Researcher: The target is arsenate reductase from Saprolegniaceae: MPATLYQNPLCNKCCTAKAMLLKYNEERPDESKLDYQVFEYLHVSWTREMLEDILAKIVPGEKSPSPLVMMRKIESEFTDLGLDKLDPVADRLRLLDAMIAHPILIERPIFIVDDKAVVARPADRIFELLS

The starting design is a nanobody: QVQLVESGGGSVQAGGSLRLSCAASGYRLVYYSTGWFRQAPGKEREGVAALNGLFGGPYYADSVKGRFTVSLDNAKNTVYLQMNSLKPEDTALYYCAARSADDDVGVRPGEYRYWGQGTQVTVSA

The two are predicted to dock like this:
Amino acid sequence: MPATLYQNPLCNKCCTAKAMLLKYNEERPDESKLDYQVFEYLHVSWTREMLEDILAKIVPGEKSPSPLVMMRKIESEFTDLGLDKLDPVADRLRLLDAMIAHPILIERPIFIVDDKAVVARPADRIFELLS
Amino acid sequence: QVQLVESGGGSVQAGGSLRLSCAASGYRLVYYSTGWFRQAPGKEREGVAALNGLFGGPYYADSVKGRFTVSLDNAKNTVYLQMNSLKPEDTALYYCAARSADDDVGVRPGEYRYWGQGTQVTVSA
Repeated sequence: MPATLYQNPLCNKCCTAKAMLLKYNEERPDESKLDYQVFEYLHVSWTREMLEDILAKIVPGEKSPSPLVMMRKIESEFTDLGLDKLDPVADRLRLLDAMIAHPILIERPIFIVDDKAVVARPADRIFELLS
Repeated sequence: QVQLVESGGGSVQAGGSLRLSCAASGYRLVYYSTGWFRQAPGKEREGVAALNGLFGGPYYADSVKGRFTVSLDNAKNTVYLQMNSLKPEDTALYYCAARSADDDVGVRPGEYRYWGQGTQVTVSA
């Protein structure tokens, strides 16, 4: 499966992560180049299944990783919707549903390779997933 | 481990030149912004020059513009600071530092994650 980058082209960290991936491939022979897709995360129709899959890849081996590890807590929607007052265990599904309803609450960029994922802040965290 | 090692410091008379090197191991500087900082006794650490490995630059503080040049040798994984027309006020401990090459080209020390141990530059009148 190709690697995946969820990004916003207006985000500095996302622009940097894309430039890093381009340079990474430029320095490799064609047969070893990374095959990856880029998606604008604000335009994705998110589902609980998609979010759970990403969470399992961010925190491998954990049964129910906190949705907070992939959430953008500096957005006004986080506080305005009362998400800062939720219990991430008891209110897990409410946090997932908030991201589905308001994709701006998802932190970017997210980089996924096989069974691993990172929130690439700073952007060089993408190299944790590359050899 | 990720390491930055400065070299090339020393003593020189005013008007002279020195070339500082910052060699990196454990990562590739082309994916990072590399900054040169200096700290004189009793003063705060200040940004001198910076180069973004992906997006270029360079940035120079007004006090060194026209005299100092920062460059990256990707093959050697080394950033250089060429210092010409040195003045006694350039005397300081010089550090190289690196951060992810995000397109923010700041030279604020708190934005840099990796630091070298420094190399002394002394410029006598």

How does it sit?

Modeller: The structures, like every gain or loss in binding, are computational estimates rather than measurements. Numbering runs sequentially along each chain and follows no antibody scheme.

The site is mostly helical. In the binder's CDR1, R28 forms a salt bridge with target E27, V30 and Y31 rest against target K23, and Y32 hydrogen-bonds to target D124. CDR2's L54 and F55 cover target T16, A19, M20 and K23, while framework N74 hydrogen-bonds to target E27. In CDR3, S100 meets target P122 and D124, A101 meets target T16, and D102 pairs with target K13.

Researcher: Is binding gained or reduced with R113->A?

Modeller: Reduced, in the prediction. This CDR3 arginine only grazes target D124, yet with alanine the binder has no reliable placement. So faint a contact hardly explains the loss, though positive charge near that aspartate may help.

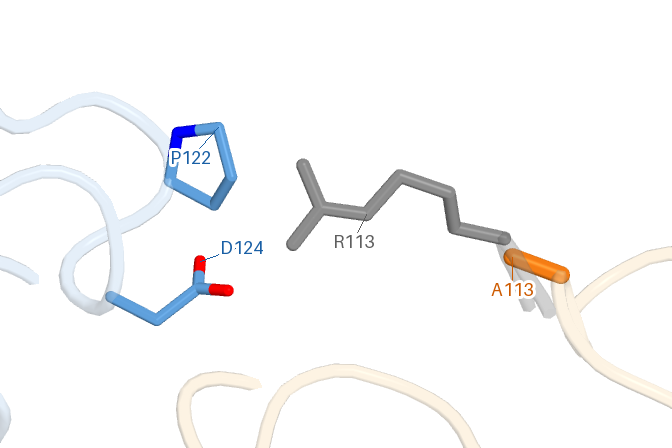
R113->A near target P122 and D124, with the old side chain gray, the new one orange and target residues blue. Throughout, dashed lines are the polar contacts of just the one model drawn; the description keeps to bonds found in a majority of the models.

Researcher: Is Y32->P something I'd regret ordering, binding-wise?

Modeller: Probably; predicted binding gets far worse. The tyrosine lies against target D124 and hydrogen-bonds to it, whereas the proline design has no dependable pose. Proline cannot donate that bond and may also distort CDR1.

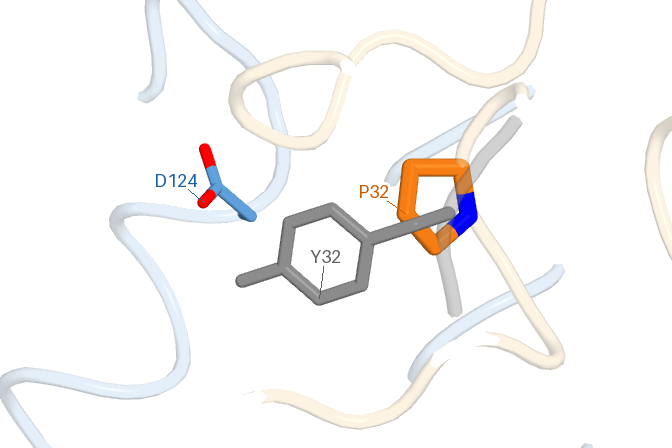
Y32->P laid onto the earlier design's pose, beside target D124.

Researcher: Weaker or stronger: the binder with Y31->L?

Modeller: Much weaker, as modelled. Y31 nestles against target M20, K23 and F127, and with leucine the docking becomes uncertain. Leucine is still hydrophobic, which suggests this patch needs the reach or flat face of an aromatic ring.

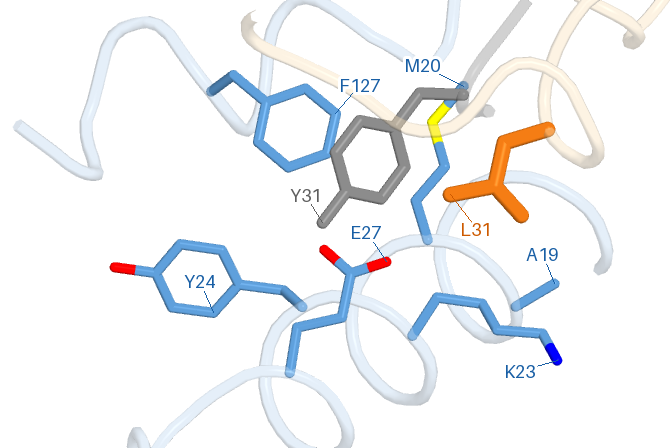
Y31->L with target residues including M20, K23 and F127.

Researcher: Is D102->N harmful or helpful?

Modeller: Very harmful, by the prediction. D102 in CDR3 makes a salt bridge with target K13, and no convincing complex emerges with asparagine. The two side chains are nearly the same size, so the missing negative charge is the likely cause.

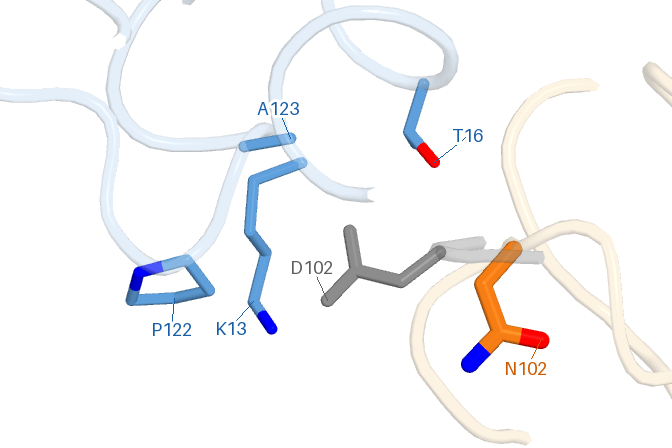
D102->N with target K13, T16, P122 and A123.

Researcher: Does Y32->V gain binding or reduce it?

Modeller: It sharply reduces computed binding. Valine is short and nonpolar, with nothing to replace the tyrosine's hydrogen bond to target D124, and the binder's position is unresolved. Since valine lacks proline's ring constraint, losing that polar contact plausibly matters in both designs.

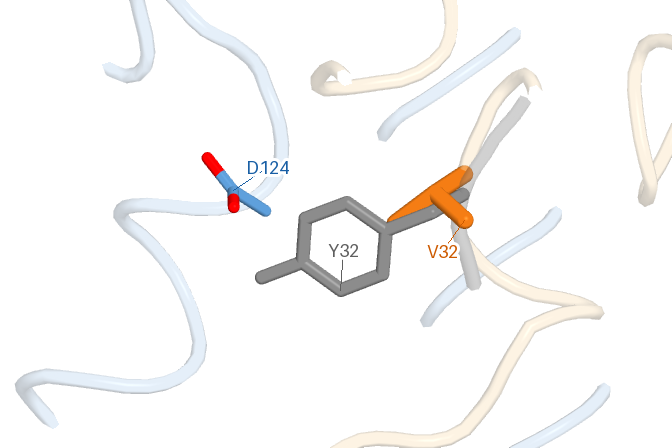
Y32->V beside target D124.

Researcher: Would I regret ordering S100->Y?

Modeller: Probably; binding is expected to fall steeply. This CDR3 serine tucks against target P122 and D124 and hydrogen-bonds to the backbone of D124. The tyrosine design cannot be placed with confidence, perhaps because a ring is too bulky for such a close approach.

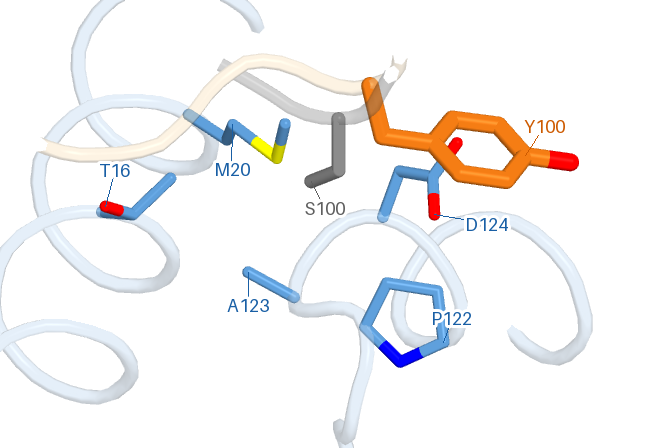
S100->Y with target T16, M20, P122, A123 and D124.

Researcher: Is the binder weaker or stronger with S100->W?

Modeller: Far weaker, the prediction says. Serine's snug fit at target P122 and D124 again gives way to an uncertain pose. Both large aromatics fare badly, which points to limited room here.

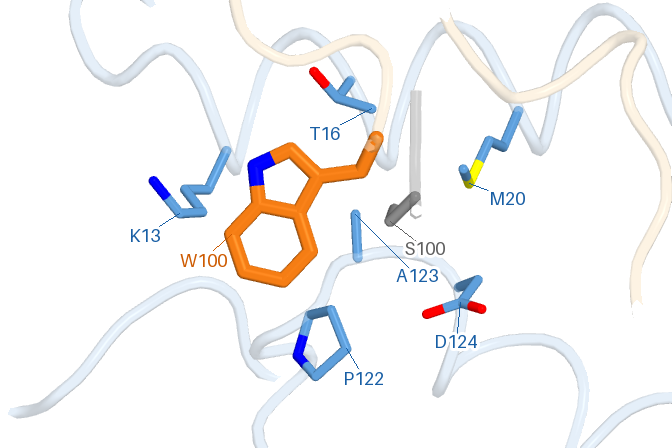
S100->W with target residues including P122, A123 and D124.

Researcher: Does F55->S harm or help?

Modeller: It does great harm to modelled binding. The CDR2 phenylalanine lies across target T16 and A19, and the serine design finds no clear seat. A small polar side chain presumably leaves that stretch of helix uncovered.

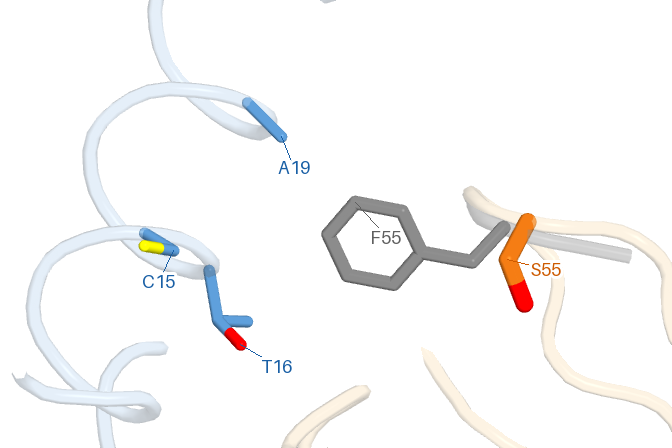
F55->S with target C15, T16 and A19.

Researcher: Is binding gained or reduced with D102->G?

Modeller: Greatly reduced, as computed. Glycine has no side chain to pair with target K13, and the complex is poorly defined. Added flexibility may contribute, but what glycine and asparagine share is the loss of charge.

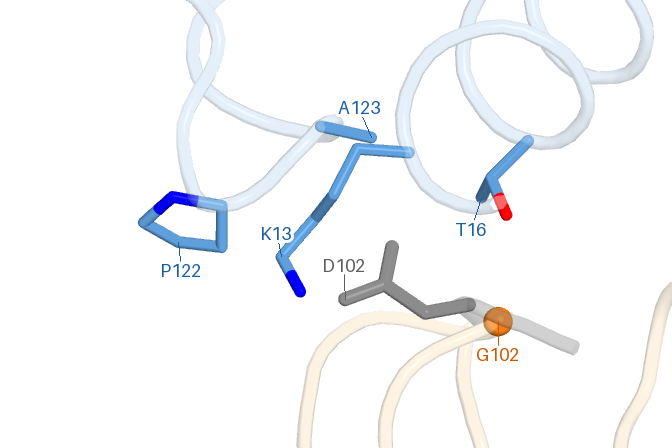
D102->G with target K13, T16, P122 and A123.

Researcher: Is Y31->A a mutation I'd regret ordering?

Modeller: Probably; predicted affinity drops a long way. Alanine removes the ring that meets target M20, K23 and F127, and no trustworthy pose remains. Together with the leucine result, this suggests that a smaller hydrophobic group cannot fill the patch.

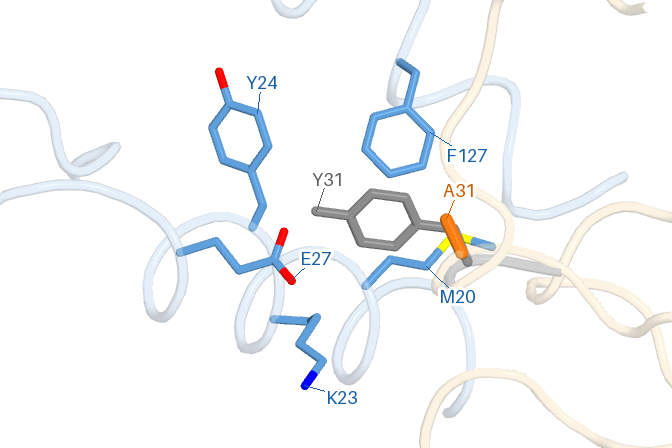
Y31->A laid onto the earlier design's pose, with target M20, K23, Y24, E27 and F127.

Researcher: Weaker or stronger with A101->Y?

Modeller: Much weaker, in the model. A101 hydrogen-bonds to target T16 through its backbone, while the tyrosine design has no settled arrangement. Tyrosine has the same backbone groups, so I suspect its bulk keeps CDR3 away from the helix.

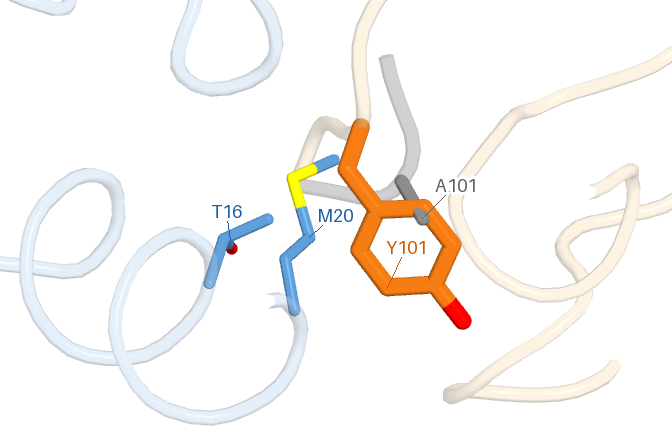
A101->Y with target T16 and M20.

Researcher: Is V30->L harmful or helpful?

Modeller: Harmful, going by the prediction. Leucine leans on target K23 from CDR1 just as valine does, so the contacts don't explain the decline. The starting design remains the current lead.

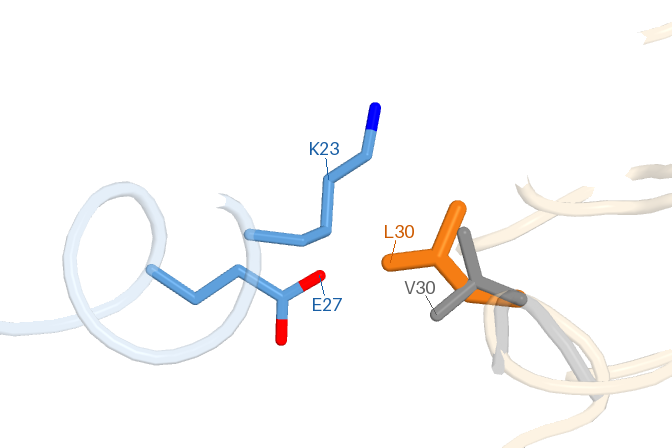
V30->L with target K23 and E27.

Researcher: Is binding gained or reduced with G57->K?

Modeller: Gained, as predicted here, and this design becomes the current lead. Neither glycine nor lysine at this CDR2 position keeps a lasting contact with the target, so there is no direct explanation. Replacing glycine might steady the loop, but that is conjecture.

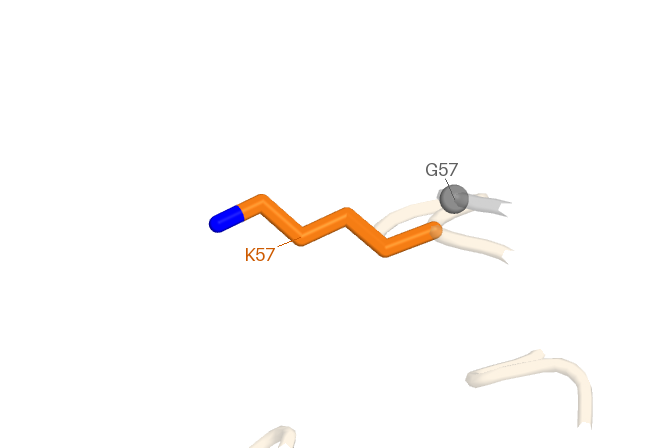
G57->K, with no target residue near enough to be drawn.

Researcher: With K57 kept, would I regret ordering A101->T?

Modeller: Probably; expected binding is far below the current lead's. The backbone hydrogen bond to target T16 disappears, and threonine only brushes target T16 and M20. Binder S100 also loses both its packing against target D124 and its bond to that residue's backbone. As with tyrosine, extra bulk seems to displace this part of CDR3.

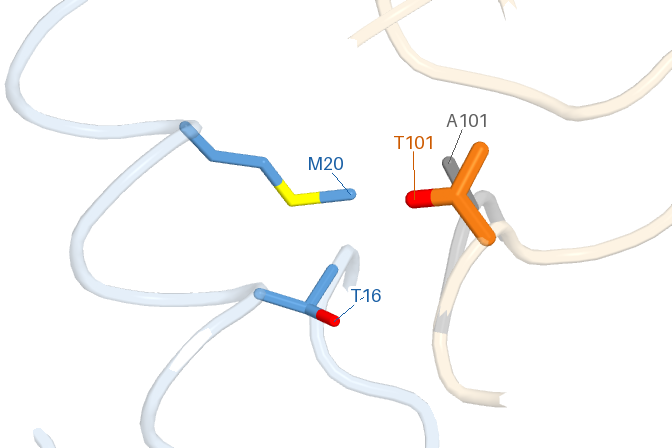
A101->T with target T16 and M20.

Researcher: Weaker or stronger: the current lead with Y32->R?

Modeller: Stronger, by the prediction, so the mutation is kept. Arginine still lies against target D124 and replaces tyrosine's hydrogen bond with a salt bridge. Binder Y27 also gains a hydrogen bond to that aspartate, while binder A101 loses its bond to target T16. Arginine offers reach and a complementary charge, which proline and valine lack, and the gains apparently outweigh that loss.

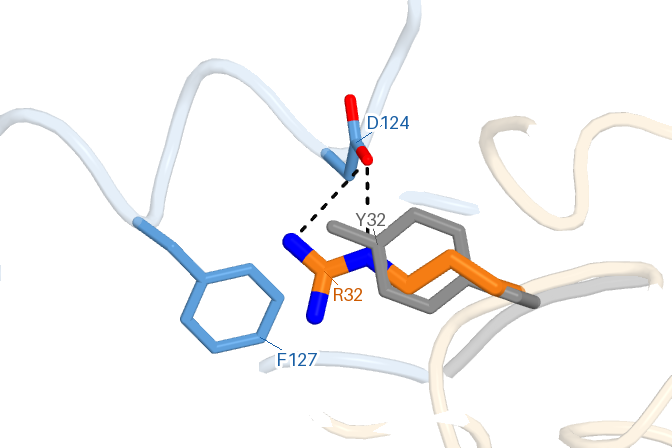
Y32->R with target D124 and F127.

Researcher: Which design is best overall?

Modeller: The one carrying G57->K + Y32->R, which has a confidently modelled interface and is predicted to bind far better than the start. Its sequence is: QVQLVESGGGSVQAGGSLRLSCAASGYRLVYRSTGWFRQAPGKEREGVAALNGLFGKPYYADSVKGRFTVSLDNAKNTVYLQMNSLKPEDTALYYCAARSADDDVGVRPGEYRYWGQGTQVTVSA

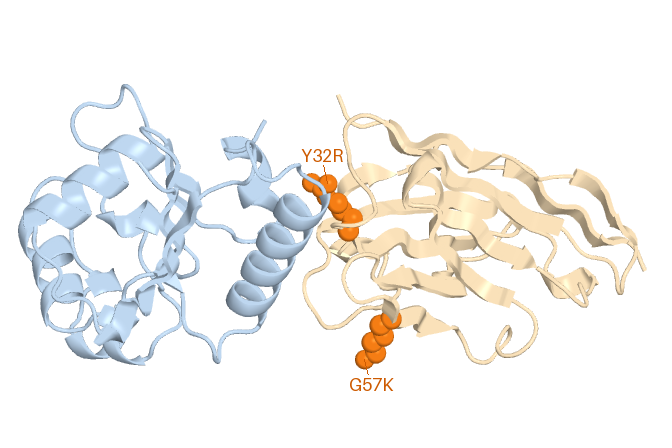
The whole final complex, with the target pale blue, the binder pale orange and the side chains from G57->K + Y32->R as orange spheres.

Researcher: What does this target want from a binder?

Modeller: The predictions favor a hydrophobic center flanked by matched charges. Binder Y31 supplies an aromatic ring against target M20, K23, Y24 and F127, and binder F55 another against target A19. Binder position 102 does best with an acid facing target K13, and position 32 with a long hydrogen-bond donor, preferably arginine, facing target D124. Binder L54 adds packing, and R28 and N74 engage target E27, though these positions go untested. Lysine is favored over glycine at binder position 57, for unclear reasons.

They also favor keeping binder S100 and A101 small, and retaining V30 and R113. The changes to avoid are crowding that CDR3 stretch, neutralizing D102, shrinking Y31 or F55, and putting a short nonpolar residue at position 32.